Scientist: The target is an NlpC/P60 domain-containing protein from Enterobacteriaceae: MEWNKEAAIRLINARAGTRSQHACARYTREAIAAGGIRLDTTNLAKNYGSLLERAGFVKLWPGETILEGDVIVIQGITANEAGHMAMFNGSFWVSDFRQSKDIYPGPGYRKARPAYQIYRMK

The starting design is an 82-residue minibinder: QELEIDIEELSEEEFLGYIADVFTTTGTTSGSMTRRIVRLLRRMAKAYGFKNAEEYLRAAIEDADDEEVRRALIEFLRIVTA

In silico complex, binder last:
């Protein structure tokens, strides 16, 4: 099923701030919904991988070219943390804020390099 | 303080946003709230793999795109290096 990733990207770009709003998973899920795909919910961003797969997203291989509409799920740096979720807009990873540097949303993530998985709706 | 107990569950980006919110709301870097944030910075810096709060704060200041976050981090850097 083709989804409207342009609508999803338009929404997430419009809502993103300059810093975390404590809502990365919700903003990403709502952007996906604006594209026509409903996800089930979970409490922690790091747990969304299986929900994305159930909705029809597939895992990318390491090194695959990232495309707009791709969704990343990043594990927490420590066991108790929620982790992170964001959508690629063609230039930046975006959630409730825009990530200006890279896949990792902050210097702690870049230091610890927790595992991540990128997902795509074909 | 509703966020104090849950702060260990915050992701890094949420933690940095919280610091900026406290800083802009209080307008000051003295008192018991400041001491609590310094303790949290020291603890979180080590959990993330930095040597200490100073090393972490310098990295986070270089990373910050949000002016309020950057200003708050600079002030806390002054406090931990005083």
């Amino acid at each position: 099923m083709e989804w409207n990733k342009e609508a999803a990207i338009r929404l997430i770009n419009a809502r993103a701030g300059t810093r975390s709003q404590h809502a990365c998973a919700r903003y990403t899920r709502e952007a996906i919904a604006a594209g026509g795909i409903r996800l089930d919910t979970t409490n922690l961003a790091k747990n969304y991988g299986s929900l994305l797969e159930r909705a029809g997203f597939v895992k990318l291989w390491p090194g695959e070219t990232i495309l707009e509409g791709d969704v990343i799920v990043i594990q927490g740096i420590t066991a108790n943390e929620a982790g992170h979720m964001a959508m690629f807009n063609g230039s930046f990873w975006v959630s409730d804020f825009r990530q200006s540097k890279d896949i990792y949303p902050g210097p702690g993530y870049r230091k610890a390099r927790p595992a991540y998985q990128i997902y795509r709706m074909k | 303080q509703e966020l104090e107990i849950d702060i260990e569950e915050l992701s890094e980006e949420e933690f940095l946003g919280y610091i900026a919110d406290v800083f802009t709301t209080t307008g000051t870097t003295s008192g018991s709230m400041t001491r609590r944030i310094v303790r949290l910075l020291r603890r979180m810096a080590k959990a993330y793999g930095f040597k200490n709060a100073e090393e972490y704060l310098r990295a986070a200041i270089e990373d910050a795109d949000d002016e309020e976050v950057r200003r708050a981090l600079i002030e806390f850097l002054r406090i931990v290096t005083a």

Where do they meet?

Colleague: The target's site includes a loop bearing Arg19 and His22, a stretch from Ile77 to Ala82, a loop around Phe97, and a helix beginning at Pro107. All structures and outcomes here are computed, with each effect judged by comparing predicted interfaces rather than by measurement. Each candidate is built on the best design so far, the reference, and compared with it.

Scientist: What happens with Leu3 to Asp, Ser11 to Gly and Asp65 to Gln in the binder's loops?

Colleague: Predicted binding is improved, and this becomes the reference. Position 3 has no stable contact, and position 11 only grazes the target. Gln65 retains aspartate's hydrogen bond to target Ser100 and adds bonds to the backbone of Arg98 and Ser100. Its longer reach and donor amide may explain the gain, though the mutations are not tested separately.

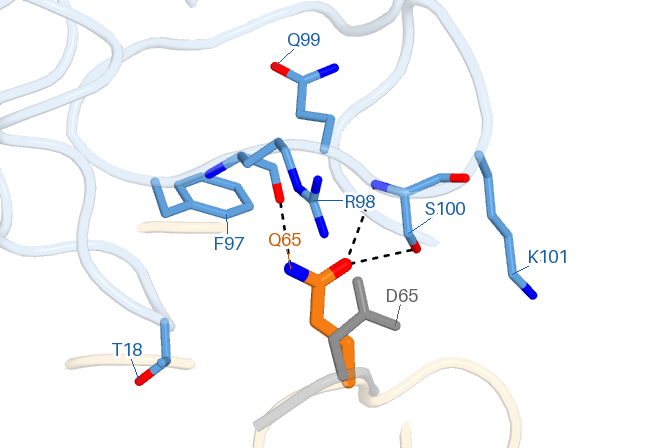
Binder Asp65 to Gln is shown near target Arg98 and Ser100, with the old side chain gray, the new one orange and target residues blue. In every panel, a dashed line is a polar contact in that particular model; some don't hold up in repeat predictions, and the text doesn't count them.

Scientist: How about Glu8 to Gln, Glu9 to Gln, Glu12 to Tyr and Phe50 to Met?

Colleague: These are expected to hurt badly, and the binder can no longer be placed reliably. In the reference, binder Glu12 hydrogen-bonds to the backbone of target Gly108 and Tyr109, while binder Phe50 rests against target Pro107 and Lys111. A carboxylate suits the exposed amides at a helix's start, so losing Glu12 is a plausible cause.

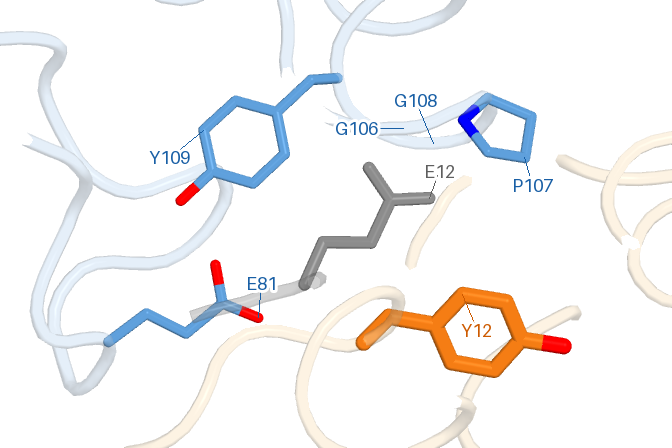
Binder Glu12 to Tyr is shown beside target Gly106 through Tyr109.

Scientist: And Tyr48 to Leu, Phe50 to Pro and Glu68 to Arg?

Colleague: That candidate comes out far behind in the prediction, with its placement uncertain. It removes the aromatic rings that cover target Ile77 and the Pro107 helix. It also puts a positive charge where binder Glu68, in helix 4, forms a salt bridge with target Arg19. Either change could contribute.

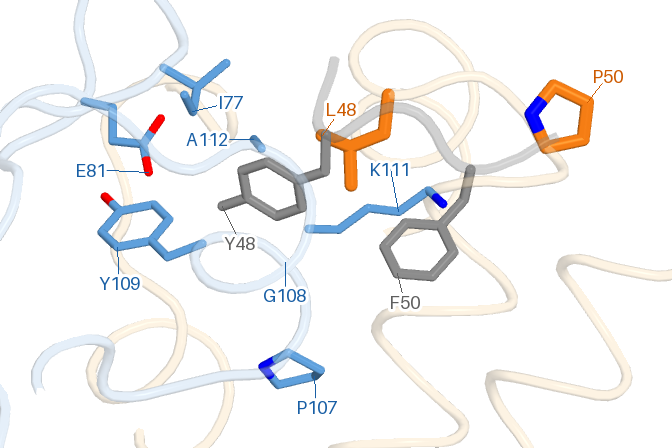
Binder Tyr48 to Leu and Phe50 to Pro are overlaid on the reference pose near target Ile77, Pro107 and Lys111.

Scientist: What of Glu13 to Met and Glu14 to Ser in helix 1, with Ala47 to Tyr in helix 2?

Colleague: Predicted binding is reduced. Met13 still lies against target Phe97 and Pro105, but gives up glutamate's contact with Ser20 and hydrogen bond to His84. Ser14 stays against target His22, and position 47 remains peripheral. Binder Asp63 also loses its salt bridge to target Lys101, so the cost may be spread around.

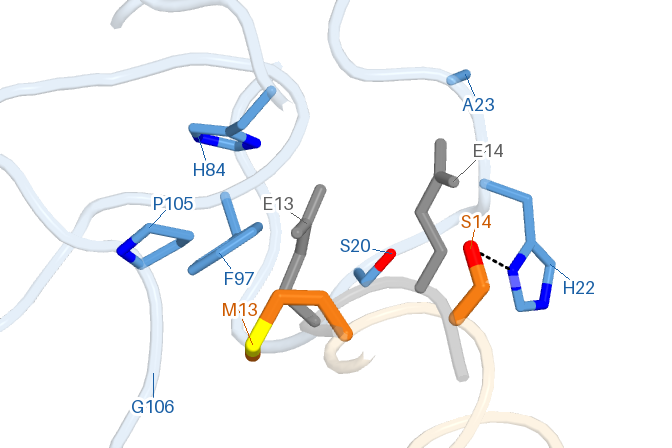
Binder Glu13 to Met and Glu14 to Ser appear with target His22, His84 and Phe97.

Scientist: Suppose the mutations are Leu10 to Phe, Asp21 to Arg and Tyr48 to Phe.

Colleague: They are predicted to be very damaging. Asp21, in binder helix 1, pairs with target Arg19, and arginine replaces that salt bridge with a likely unfavorable meeting of positive charges. Phe48 still touches target Ile77 and Gly108 but leaves Tyr109, while Phe10 makes only glancing contact.

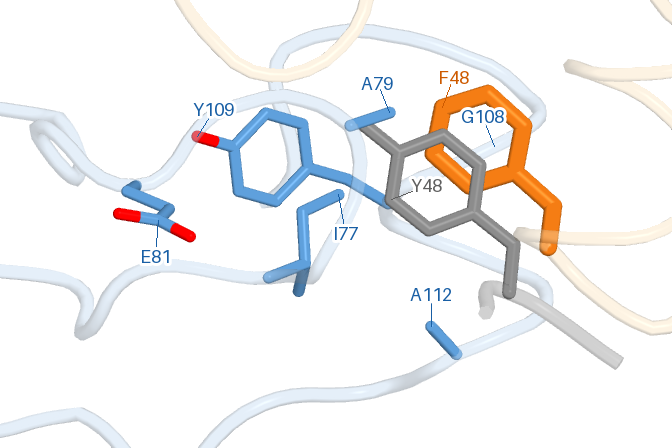
Binder Tyr48 to Phe is shown among target Ile77, Ala79, Gly108 and Tyr109.

Scientist: What do Glu13 to Arg, Asp63 to Glu and Gln65 to Leu do?

Colleague: They greatly reduce predicted binding. Arg13 trades the hydrogen bond to target His84 for one to the Pro105 backbone. Glu63, in binder helix 3, holds the salt bridge to target Arg110 but loses the one to Lys101. Leu65 has no polar side chain, and the bonds to target Arg98 and Ser100 disappear. These losses may add up.

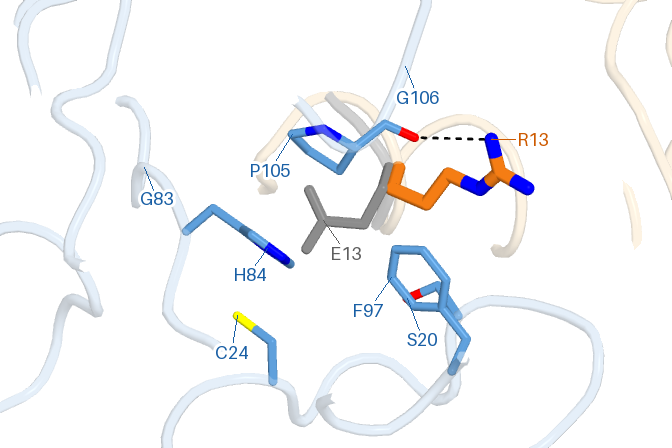
Binder Glu13 to Arg is drawn with target His84, Phe97 and Pro105.

Scientist: How do Tyr48 to Gln, Phe50 to Asp and Ala59 to Met fare?

Colleague: They fall far behind in the prediction, and the binder shifts position. Gln48 hydrogen-bonds to the backbone of target Gly108, Asp50 pairs with target Lys111, and Met59 reaches target Pro107. Those new contacts apparently cannot replace the aromatic packing, or the contacts that binder Glu12 loses in the shift.

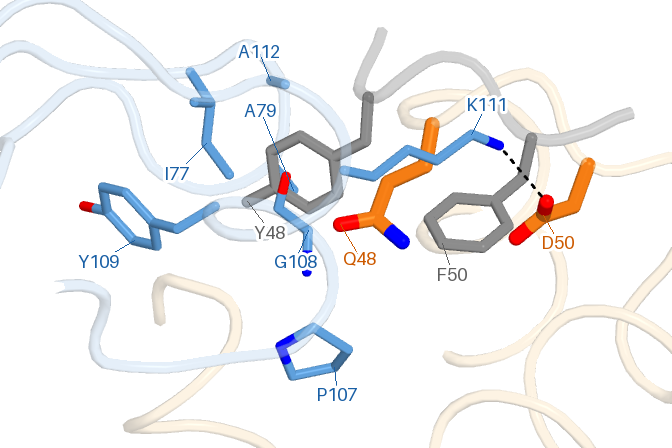
Binder Tyr48 to Gln and Phe50 to Asp appear near target Ile77, Gly108 and Lys111.

Scientist: Consider Glu14 to Ala, Leu16 to Pro, Asp66 to Leu and Glu68 to Asp.

Colleague: This set is expected to hurt a great deal. Leu66 still touches target Thr18 and Arg19 but cannot make aspartate's hydrogen bond or salt bridge. Asp68 keeps its charge yet loses target Arg19, probably because it is too short. Ala14 lets go of target His22, and proline at 16 may distort binder helix 1.

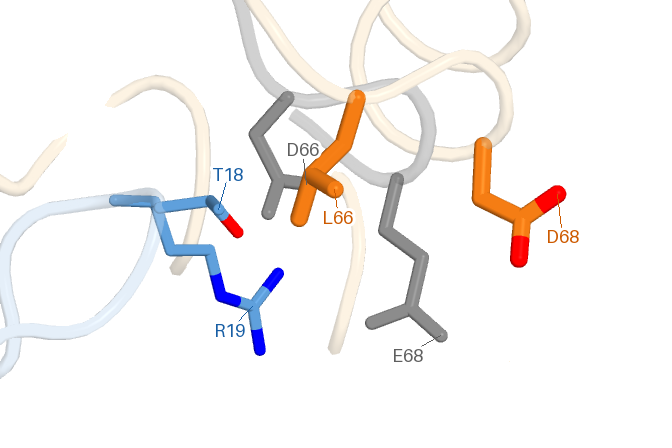
Binder Asp66 to Leu and Glu68 to Asp are shown with target Thr18 and Arg19.

Scientist: What about Glu13 to Leu, Tyr48 to Trp and Asp66 to Tyr?

Colleague: Predicted binding is sharply reduced. Trp48 preserves tyrosine's contacts and adds target Ala112, while Leu13 keeps target Phe97 and Pro105 but loses Ser20 and His84. Tyr66 gives up the bonds to target Thr18 and Arg19. Extra bulk seems a poor exchange for those polar interactions.

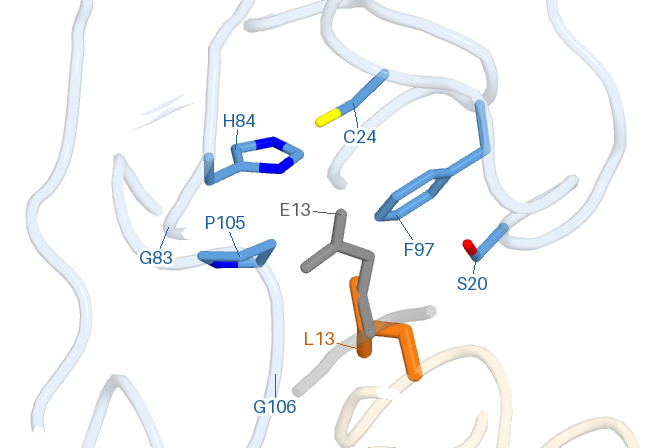
Binder Glu13 to Leu is shown near target His84, Phe97 and Pro105.

Scientist: And Glu9 to Ser, Glu13 to Pro and Tyr18 to Phe?

Colleague: This candidate comes out ahead in the prediction and becomes the reference. Ser9 keeps the backbone hydrogen bond to target Ala82, whereas Phe18 loses one to target His22. Pro13 sits against target Phe97 and Pro105 without bonding to His84, so that bond appears dispensable. Proline often fits a helix's first turn and may steady this one, but the contacts alone don't explain the gain.

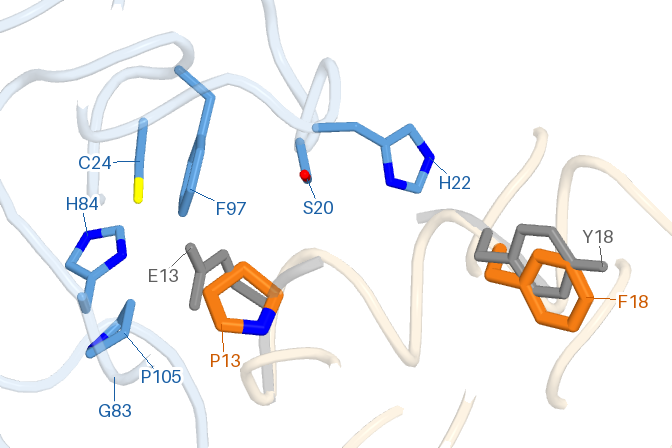
Binder Glu13 to Pro and Tyr18 to Phe appear with target His22, Phe97 and Pro105.

Scientist: What follows from Pro13 to Asn, Tyr48 to Val and Gly49 to Tyr?

Colleague: The combination is predicted to be severely damaging, leaving no dependable binding arrangement. Asparagine puts a polar group where proline meets target Phe97, and valine probably cannot span target Ile77 and Ala112 as tyrosine does. The binder's loop may also need glycine's flexibility at 49.

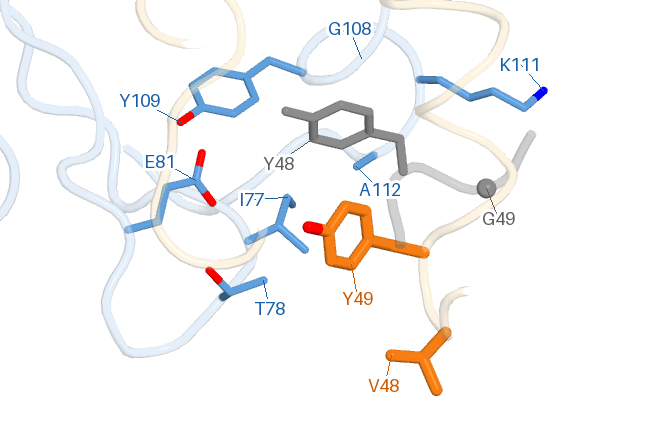
Binder Tyr48 to Val and Gly49 to Tyr are overlaid on the reference pose near target Ile77, Lys111 and Ala112.

Scientist: Take Ala20 to Leu, Phe50 to Leu and Asp63 to Pro.

Colleague: Predicted binding drops steeply, and where the binder sits is unclear. Proline removes the carboxylate that pairs with target Lys101 and Arg110, and could disturb binder helix 3. Leu50 lacks the flat ring that covers target Pro107, while Leu20 adds bulk near target Arg19. Their shares cannot be separated.

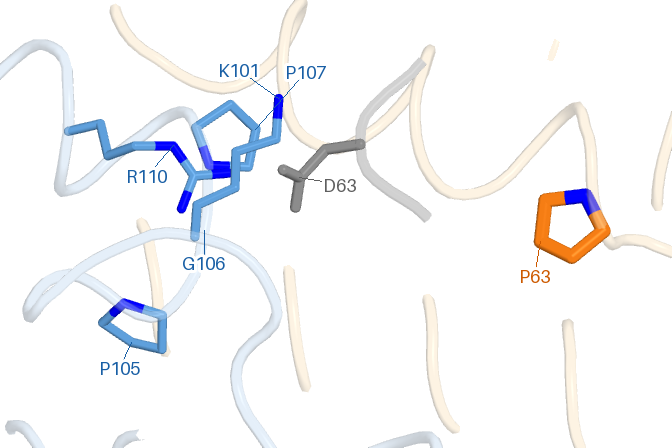
Binder Asp63 to Pro is overlaid on the reference pose beside target Lys101, Pro107 and Arg110.

Scientist: How about Glu12 to Arg, Ala20 to Lys, Ala47 to Gly and Phe50 to His?

Colleague: That is expected to hurt severely, and no trustworthy complex emerges. Arginine should be a poor partner for the target backbone amides that Glu12 caps. Lys20 brings positive charge near target Arg19, His50 makes a hydrophobic contact position more polar, and Gly47 may loosen binder helix 2.

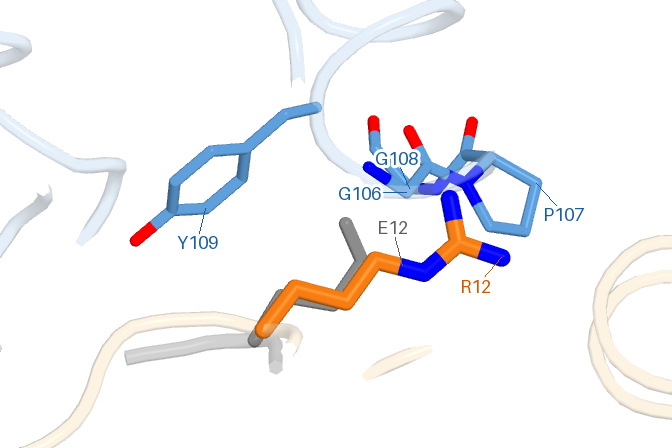
Binder Glu12 to Arg is overlaid on the reference pose beside target Gly106 through Tyr109.

Scientist: What happens with Ile7 to Leu, Glu14 to Asp, Gly17 to Ser and Gln65 to Lys?

Colleague: Predicted binding is essentially unchanged, so the reference stays. Asp14 preserves the contacts with target Ser20 and His22, and Ser17 hydrogen-bonds to target Arg19 and Ser20. Lys65 loses the bond to target Arg98 but leans on Ser100, while position 7 stays off the interface. Gains and losses may cancel.

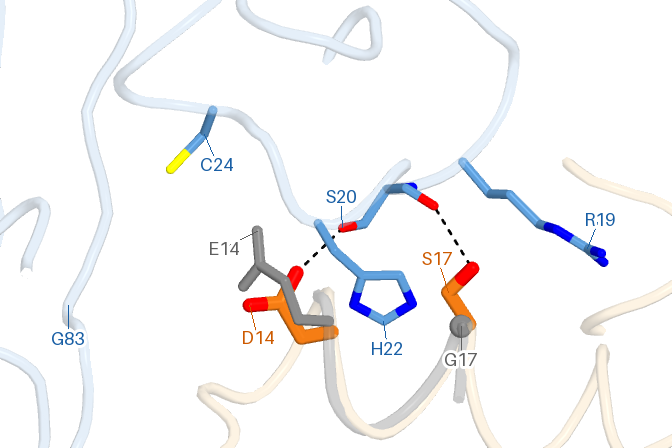
Binder Glu14 to Asp and Gly17 to Ser are drawn with target Arg19, Ser20 and His22.

Scientist: And Glu8 to Leu, Glu14 to Ala and Phe18 to Tyr?

Colleague: The candidate comes out behind in the prediction. Ala14 still touches target His22 but cannot hydrogen-bond to Ser20, while positions 8 and 18 only skim the target before and after. The lost polar contact may matter, though binder Tyr48 also slips away from target Tyr109 and Ala112.

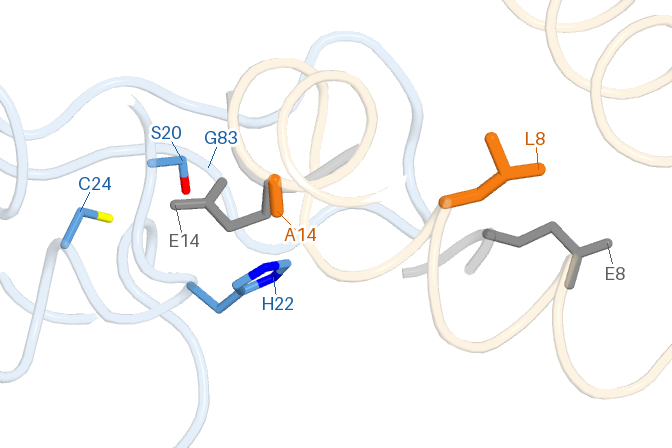
Binder Glu14 to Ala and Glu8 to Leu are shown with target Ser20 and His22.

Scientist: What do Gly17 to Ala, Met44 to Lys, Tyr56 to Trp and Arg70 to Lys do?

Colleague: They are expected to help, and all are carried forward. Ala17 nestles against target Arg19 and Ser20 in place of glycine's backbone hydrogen bond, and may stabilize binder helix 1. Lys44, in helix 2, forms a salt bridge with target Glu81, which methionine hardly reaches, and binder Tyr48 now hydrogen-bonds to that glutamate too. Trp56 has less contact with target Gly108 than tyrosine does, and position 70 has no lasting contact. Ala17 and Lys44 are plausible contributors, but neither is isolated.

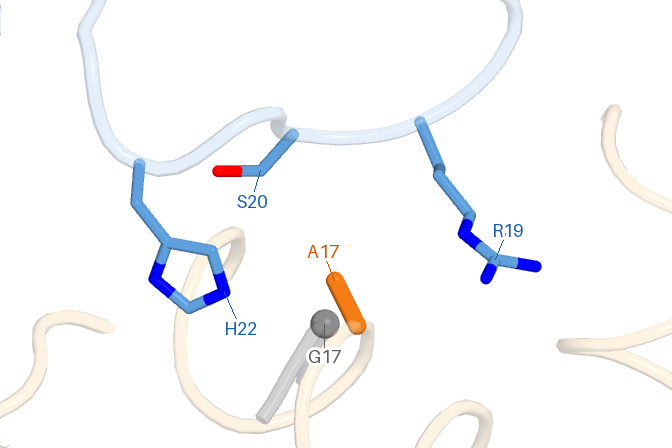
Binder Gly17 to Ala is shown beside target Arg19, Ser20 and His22.

Scientist: Which design is best overall?

Colleague: That candidate, which is far ahead of the start in predicted binding. It carries Asp3, Ser9, Gly11, Pro13, Ala17, Phe18, Lys44, Trp56, Gln65 and Lys70, giving this sequence: QEDEIDIESLGEPEFLAFIADVFTTTGTTSGSMTRRIVRLLRRKAKAYGFKNAEEWLRAAIEDAQDEEVKRALIEFLRIVTA

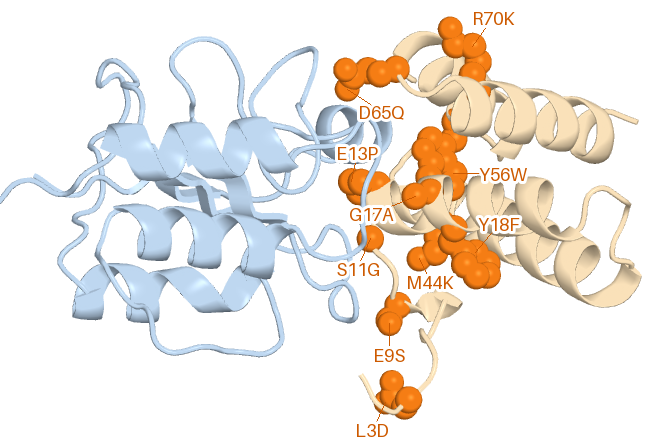
The final complex shows the target in pale blue and the binder in pale orange, with side chains that differ from the start as orange spheres.

Scientist: So what does this target want from a binder?

Colleague: The predictions favor well-placed acids on the binder: Glu12 at the backbone of target Gly108 and Tyr109, Asp63 beside target Arg110, and Asp21, Asp66 and Glu68 around target Arg19. They also favor aromatic rings at binder positions 48 and 50, with tyrosine over target Ile77 and Gly108, and phenylalanine against target Pro107 and Lys111.

In binder helix 1, the preferred pattern is Pro13 against target Phe97 and Pro105, an acid at 14 beside target His22, and a small residue at 17. Binder Lys44 complements target Glu81, and binder Gln65 reaches the backbone of target Arg98.

The changes to avoid are charge reversals near target Arg19, removing the acids at binder positions 12, 63 or 66, and swapping the aromatic pair for aliphatic or small polar side chains. Proline appears in an improved candidate at 13, but in much poorer ones at 16, 50 and 63. Because the mutations come in groups, each of these preferences is an inference from the predictions.